The target is a ribosomal protein/NADH dehydrogenase domain-containing protein from Hypocreales.

Target sequence: MSAKFAFAKSLKEVRFLFCQTSEQSAAVRSFLTKQYPAIKQANPNTPILLREAAGTLPKVYARFDFGTEKSQSLEGLSDKQIEDTVSGLVTKA

Starting nanobody, numbered sequentially rather than by an antibody scheme: QVQLQESGGGLVQPGGSLRLSCAASGFTFSTSTMYWVRQAPEKGLEWVSTILFMLEAAYYKDSVKGRFTVSRDNAKNTLYLQMNSLKPEDAAQYYCATDAEYGGRGGMYRGQGTQVTVSS

All structures and changes in binding described here are computed predictions, not measurements.

Problem: The binder's Gly106, in CDR3, hydrogen-bonds through its backbone to target Glu13. Is G106S a good idea or a bad idea for binding?

Solution: Neither, really. Predicted binding holds steady, and the starting design remains the incumbent. Serine hydrogen-bonds to Glu13 and rests against it, while binder Arg105 loses its contact with the like-charged target Arg63. These changes may roughly cancel.

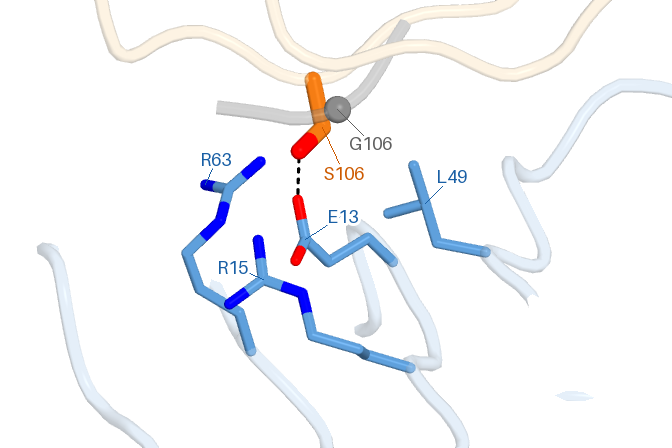
G106S, with the old residue in gray, the new one in orange, and target Glu13, Arg15, Leu49 and Arg63 in blue. Only one of the repeated predictions is pictured each time, with dashes for its possible hydrogen bonds; the description keeps to bonds found in a majority of the models.

Problem: The binder's Asp99, in CDR3, forms a salt bridge with target Lys40, lies against Pro47 and hydrogen-bonds to the backbone of Ile48. Is the D99W mutant a stronger binder than the incumbent, or a weaker one?

Solution: A far weaker one, by prediction. No reliable bound arrangement emerges. Tryptophan lacks the charge that pairs with Lys40, and its bulk may add to the trouble.

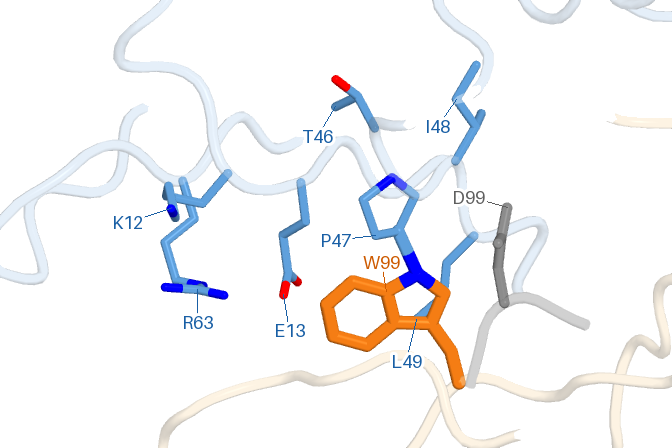
D99W with target residues including Glu13, Pro47, Ile48 and Leu49.

Problem: D99Q puts a neutral amide where the binder's aspartate pairs with target Lys40. How does this affect the bound state?

Solution: The modelled bound state is destabilised, and the binder's placement is uncertain. Glutamine can hydrogen-bond, but a longer, uncharged side chain seems a poor substitute.

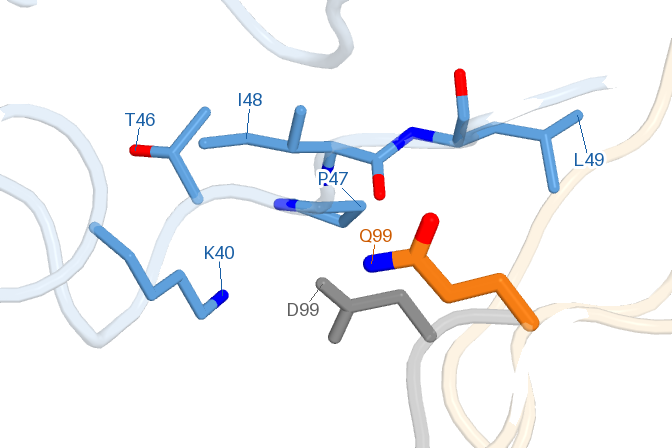
D99Q with target Lys40, Pro47 and Ile48.

Problem: The binder's Thr33, in CDR1, only grazes target Leu50. Is T33V a good idea or a bad one?

Solution: Neither. Computed binding is about the same, so threonine stays. Valine packs against target Tyr36 and Leu50, and the binder shifts. Its Leu52 and Phe53 gain packing, but its Trp47 loses some and its Thr50 gives up a hydrogen bond to target Tyr36. The gains appear to offset the losses.

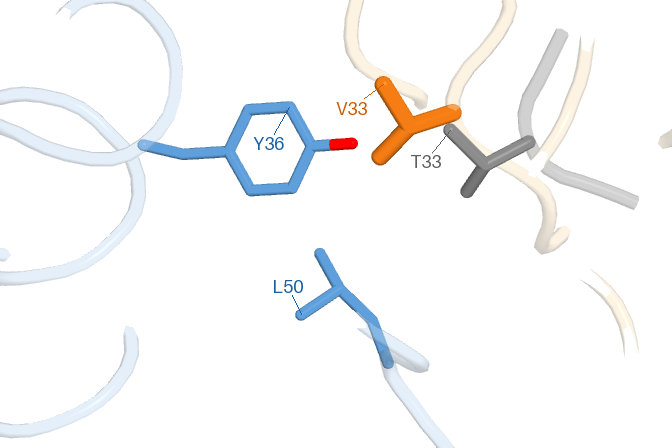
T33V with target Tyr36 and Leu50.

Problem: The binder's Tyr35, in CDR1, lies against target Lys40 and hydrogen-bonds to it. Does Y35K make a stronger binder or a weaker one?

Solution: A weaker one is predicted, with no dependable pose. The swap removes the ring and its hydroxyl, and probably sets one positive charge beside another.

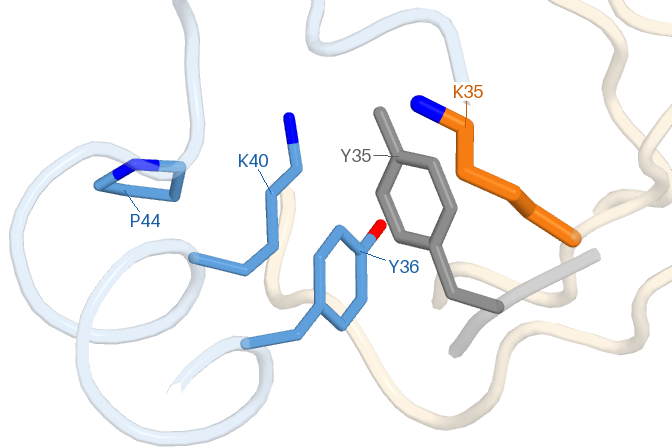
Y35K with target Tyr36, Lys40 and Pro44.

Problem: D99I places a branched hydrocarbon where the binder's aspartate meets target Lys40, Pro47 and Ile48. What happens to the bound state?

Solution: It is predicted to be destabilised, and the new contacts are unclear. Isoleucine might pack against the proline, but it can supply neither the salt bridge nor a side-chain hydrogen bond.

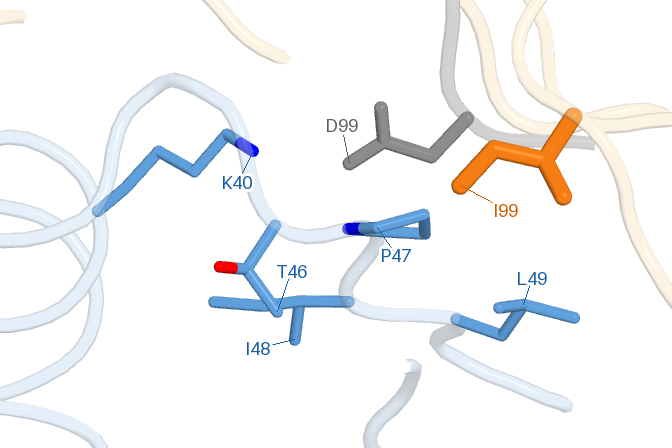
D99I with target Lys40 and Thr46 through Leu49.

Problem: D99N keeps the shape of the binder's aspartate, which bonds to target Lys40 and the Ile48 backbone, but makes it neutral. Good idea or bad idea?

Solution: Bad idea; predicted binding drops, and the binder cannot be placed with confidence. Because asparagine is so close in size, this suggests that the charge itself matters.

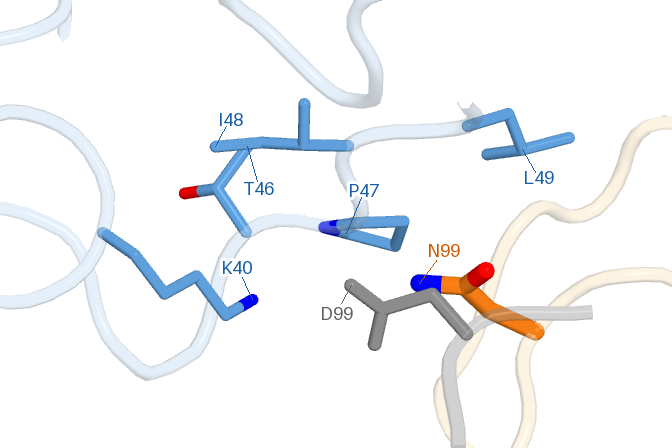
D99N with target Lys40, Pro47 and Ile48.

Problem: D99T offers a small side chain with a hydroxyl in place of the binder's carboxylate beside target Lys40. How would you characterise its impact on the bound state?

Solution: The computed bound state is destabilised, with no trustworthy geometry. Being small and polar is apparently not enough here.

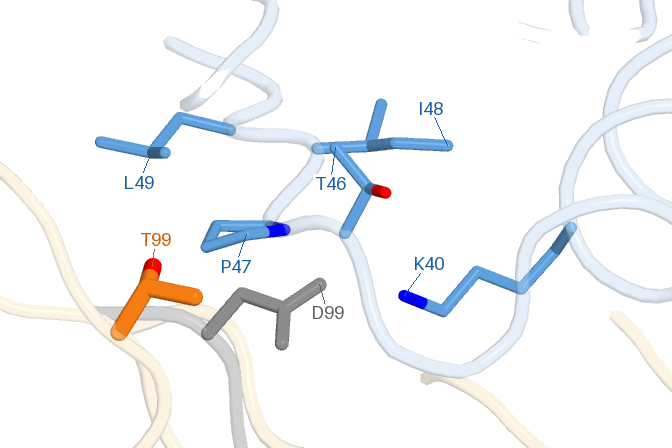
D99T with target Lys40, Thr46, Pro47 and Ile48.

Problem: The binder's Met108, in CDR3, lightly brushes Pro44, Asn45 and Pro47 in a target loop. Is M108V a good idea or a bad one?

Solution: Good idea; predicted affinity rises, and this mutant becomes the incumbent. Valine nestles against target Asn45, Thr46 and Pro47. In the binder's framework, Arg110 gains a hydrogen bond to target Asn45, and Trp47 a backbone hydrogen bond to target Gln41, although binder Tyr59 and Arg105 lose some packing. A compact, less flexible side chain may let the surfaces settle closer together.

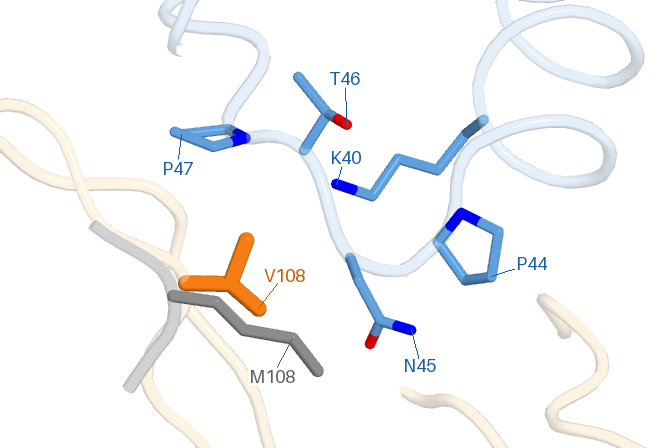
M108V with target Lys40 and Pro44 through Pro47.

Problem: With Val108 in place, the binder's Asp99 still engages target Lys40, Pro47 and Ile48. On this background, is the D99N mutant stronger or weaker than the incumbent?

Solution: Much weaker in the prediction, again without a settled pose. The added contacts nearby do not seem to make the charge dispensable.

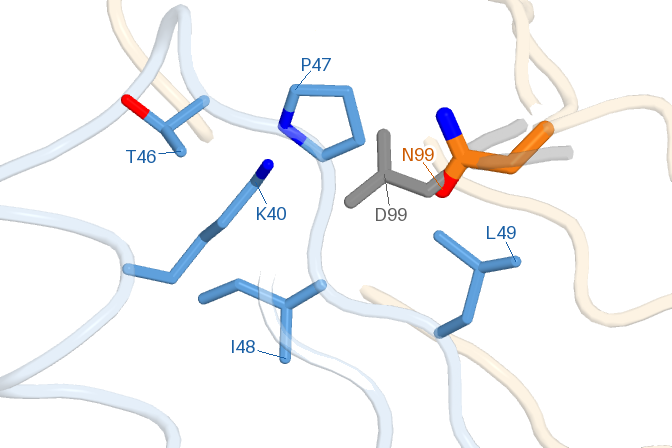
D99N with target Lys40 and Thr46 through Leu49.

Problem: The binder's Leu55, in CDR2, rests against target Gln20. What does L55N do to the bound state?

Solution: Its predicted stability is essentially unaltered, so leucine stays. Asparagine keeps the packing and adds a hydrogen bond to Gln20, while binder Tyr59 picks up target Leu32. The new bond may only repay the cost of taking the amide out of water.

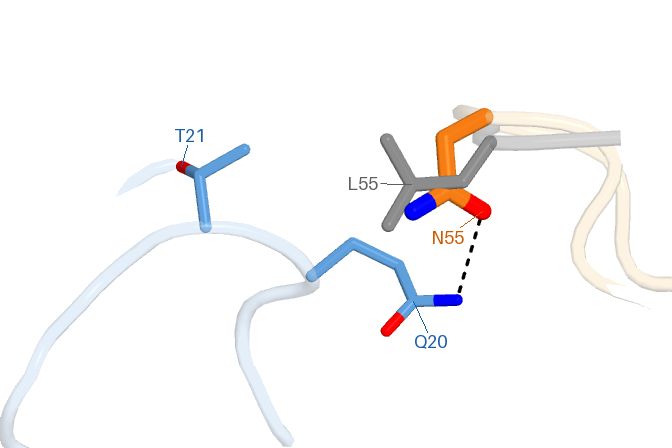
L55N with target Gln20 and Thr21.

Problem: D99Y brings a phenol ring to the binder position that pairs with target Lys40 and bonds to the Ile48 backbone. Good idea or bad idea?

Solution: Bad idea; computed binding falls sharply, and no convincing pose is found. A neutral hydroxyl at the end of a large ring probably cannot stand in for a short carboxylate.

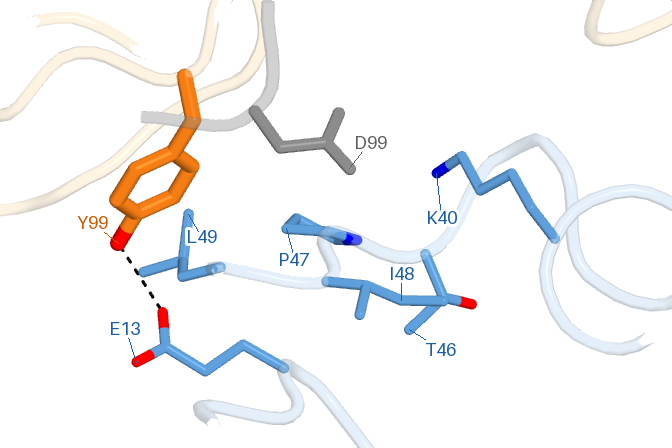
D99Y with target Glu13, Lys40, Pro47 and Ile48.

Problem: Leucine branches at the same point as the binder's Asp99, the partner of target Lys40, but is nonpolar. Is the D99L mutant a stronger binder or a weaker one?

Solution: A far weaker one is expected, and its contacts cannot be assigned. A similar outline seems to count for little without the charged group.

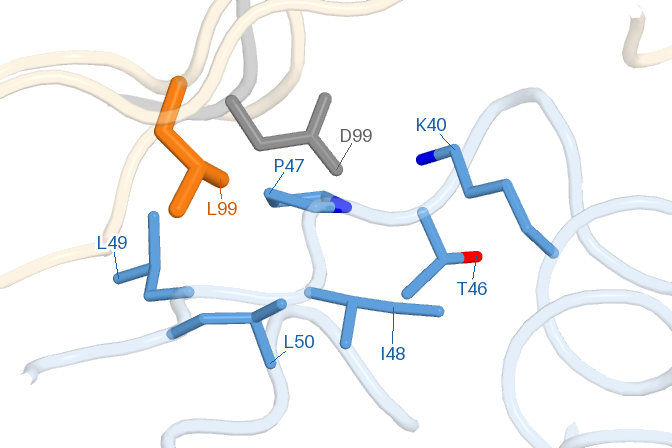
D99L laid onto the incumbent's pose, with target Lys40 and Thr46 through Leu50.

Problem: D99F sets a plain aromatic ring where the binder's aspartate touches target Lys40, Pro47 and Ile48. How does the bound state respond?

Solution: It is greatly destabilised in the model, leaving the pose in doubt. As with the other aromatic swaps, lost polar bonds and added bulk are the likely causes.

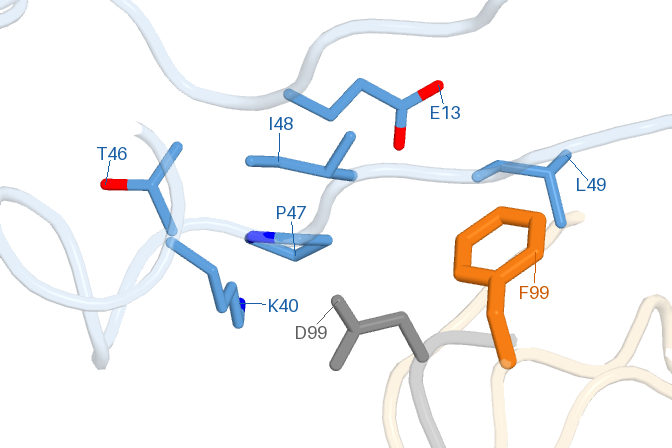
D99F with target Glu13, Lys40, Pro47 and Ile48.

Problem: The binder's Leu52, in CDR2, now lies against Glu52 in a target strand. Is L52N a good idea or a bad one?

Solution: Bad idea; predicted binding drops. Asparagine keeps the contact and hydrogen-bonds to the glutamate, but binder Tyr59 loses its packing against target Tyr36. The new bond apparently does not make up for that loss and for leucine's nonpolar surface.

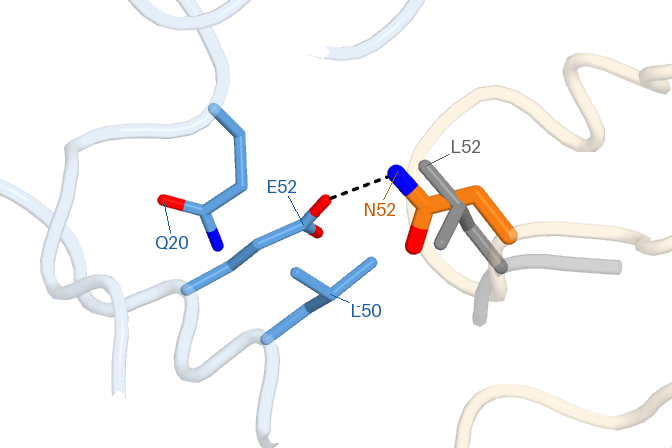
L52N with target Gln20, Leu50 and Glu52.

Problem: The binder's Met54, also in CDR2, sits against target Gln20 and Glu52. Which better describes the M54L mutant: stronger than the incumbent, or weaker?

Solution: Far stronger, by prediction, and it becomes the incumbent. Leucine keeps both contacts and adds a backbone hydrogen bond to target Glu52. The binder's neighbouring Leu55 gains a backbone bond to the same glutamate and reaches target Arg29. The shorter, branched side chain may seat the loop so that its backbone can engage.

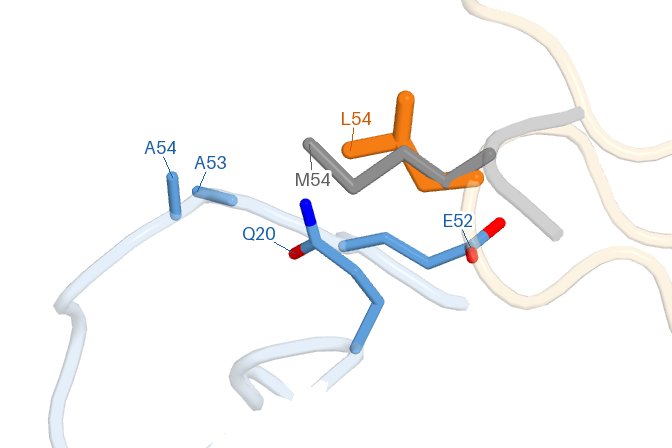
M54L with target Gln20, Glu52, Ala53 and Ala54.

Problem: The binder's Glu56, in CDR2, makes no lasting contact with the target. How would you characterise the impact of E56G on the bound state?

Solution: The modelled bound state is stabilised, and the swap is carried forward. Glycine makes no lasting contact either. Binder Asp99 gains packing against target Ile48, while binder Leu55 loses its contact with target Arg29 and its bond to target Glu52. The contacts do not explain the gain; glycine may allow a more comfortable turn in the loop.

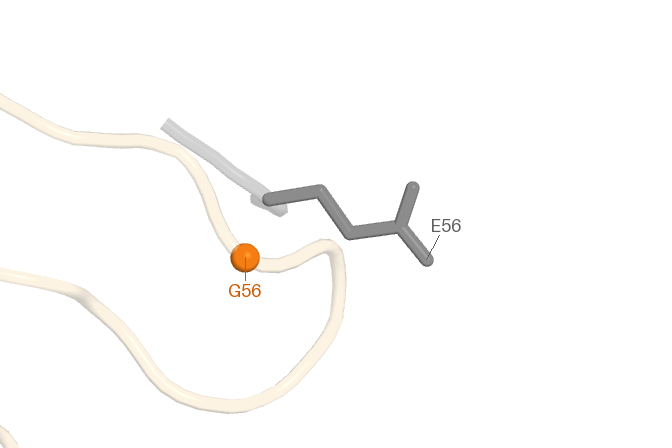
E56G, with no target residue near enough to be drawn.

Problem: In the incumbent, binder Leu52 packs against target Phe18 and Glu52. L52I moves its branch point closer to the backbone. Good idea or bad idea?

Solution: Bad idea; predicted binding drops steeply, so leucine stays. Isoleucine loses Phe18 and only skims the glutamate. Binder Thr33 also loses its packing and hydrogen bond with target Leu50, and binder Trp47 parts from target Tyr36. The two side chains have the same size and similar hydrophobicity, so shape is the likely cause.

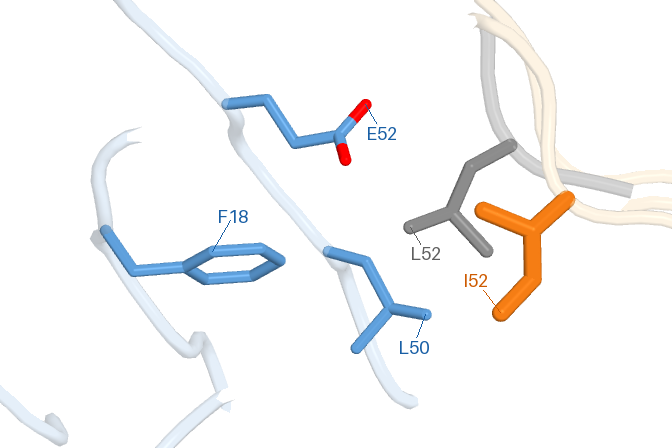
L52I with target Phe18, Leu50 and Glu52.

The best design overall carries M108V, M54L and E56G. It is predicted to bind far better than the start, and its interface is modelled with confidence.

Final sequence: QVQLQESGGGLVQPGGSLRLSCAASGFTFSTSTMYWVRQAPEKGLEWVSTILFLLGAAYYKDSVKGRFTVSRDNAKNTLYLQMNSLKPEDAAQYYCATDAEYGGRGGVYRGQGTQVTVSS

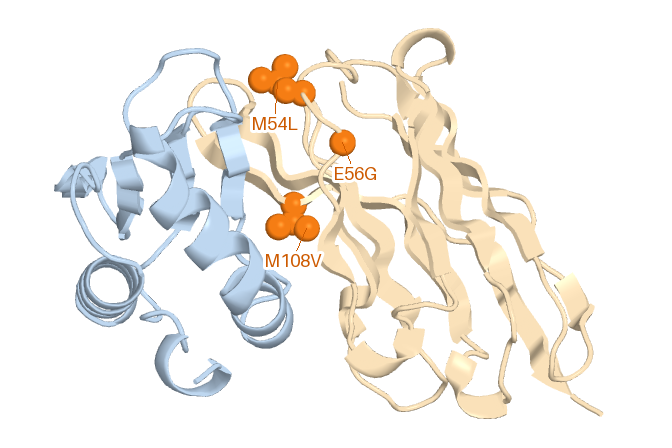
The whole final complex, with the target in pale blue, the binder in pale orange and the side chains that differ from the start as orange spheres.

What, then, does this target want from a binder? The predictions favor aspartate at binder position 99, pairing with target Lys40 and bonding to the backbone of target Ile48. Every replacement tried, whether polar, aliphatic or aromatic, lacks the charge and fares worse. They also favor tyrosine over lysine at binder position 35, beside the same Lys40.

In CDR2, the predictions favor leucine at 52 against target Phe18 and Glu52, leucine at 54 against target Gln20 and Glu52, and glycine over glutamate at 56. In CDR3, they favor a compact valine at 108 against the target loop from Asn45 to Pro47. The binder's Trp47, Thr50 and Tyr59 cover the target helix around Tyr36, though no swap tests them, and binder positions 33, 55 and 106 each tolerate the one alternative tried.

For predicted binding, the things to avoid are removing the negative charge beside target Lys40, adding a positive one there, and trading the fit of binder Leu52 for an extra hydrogen bond or a differently branched side chain.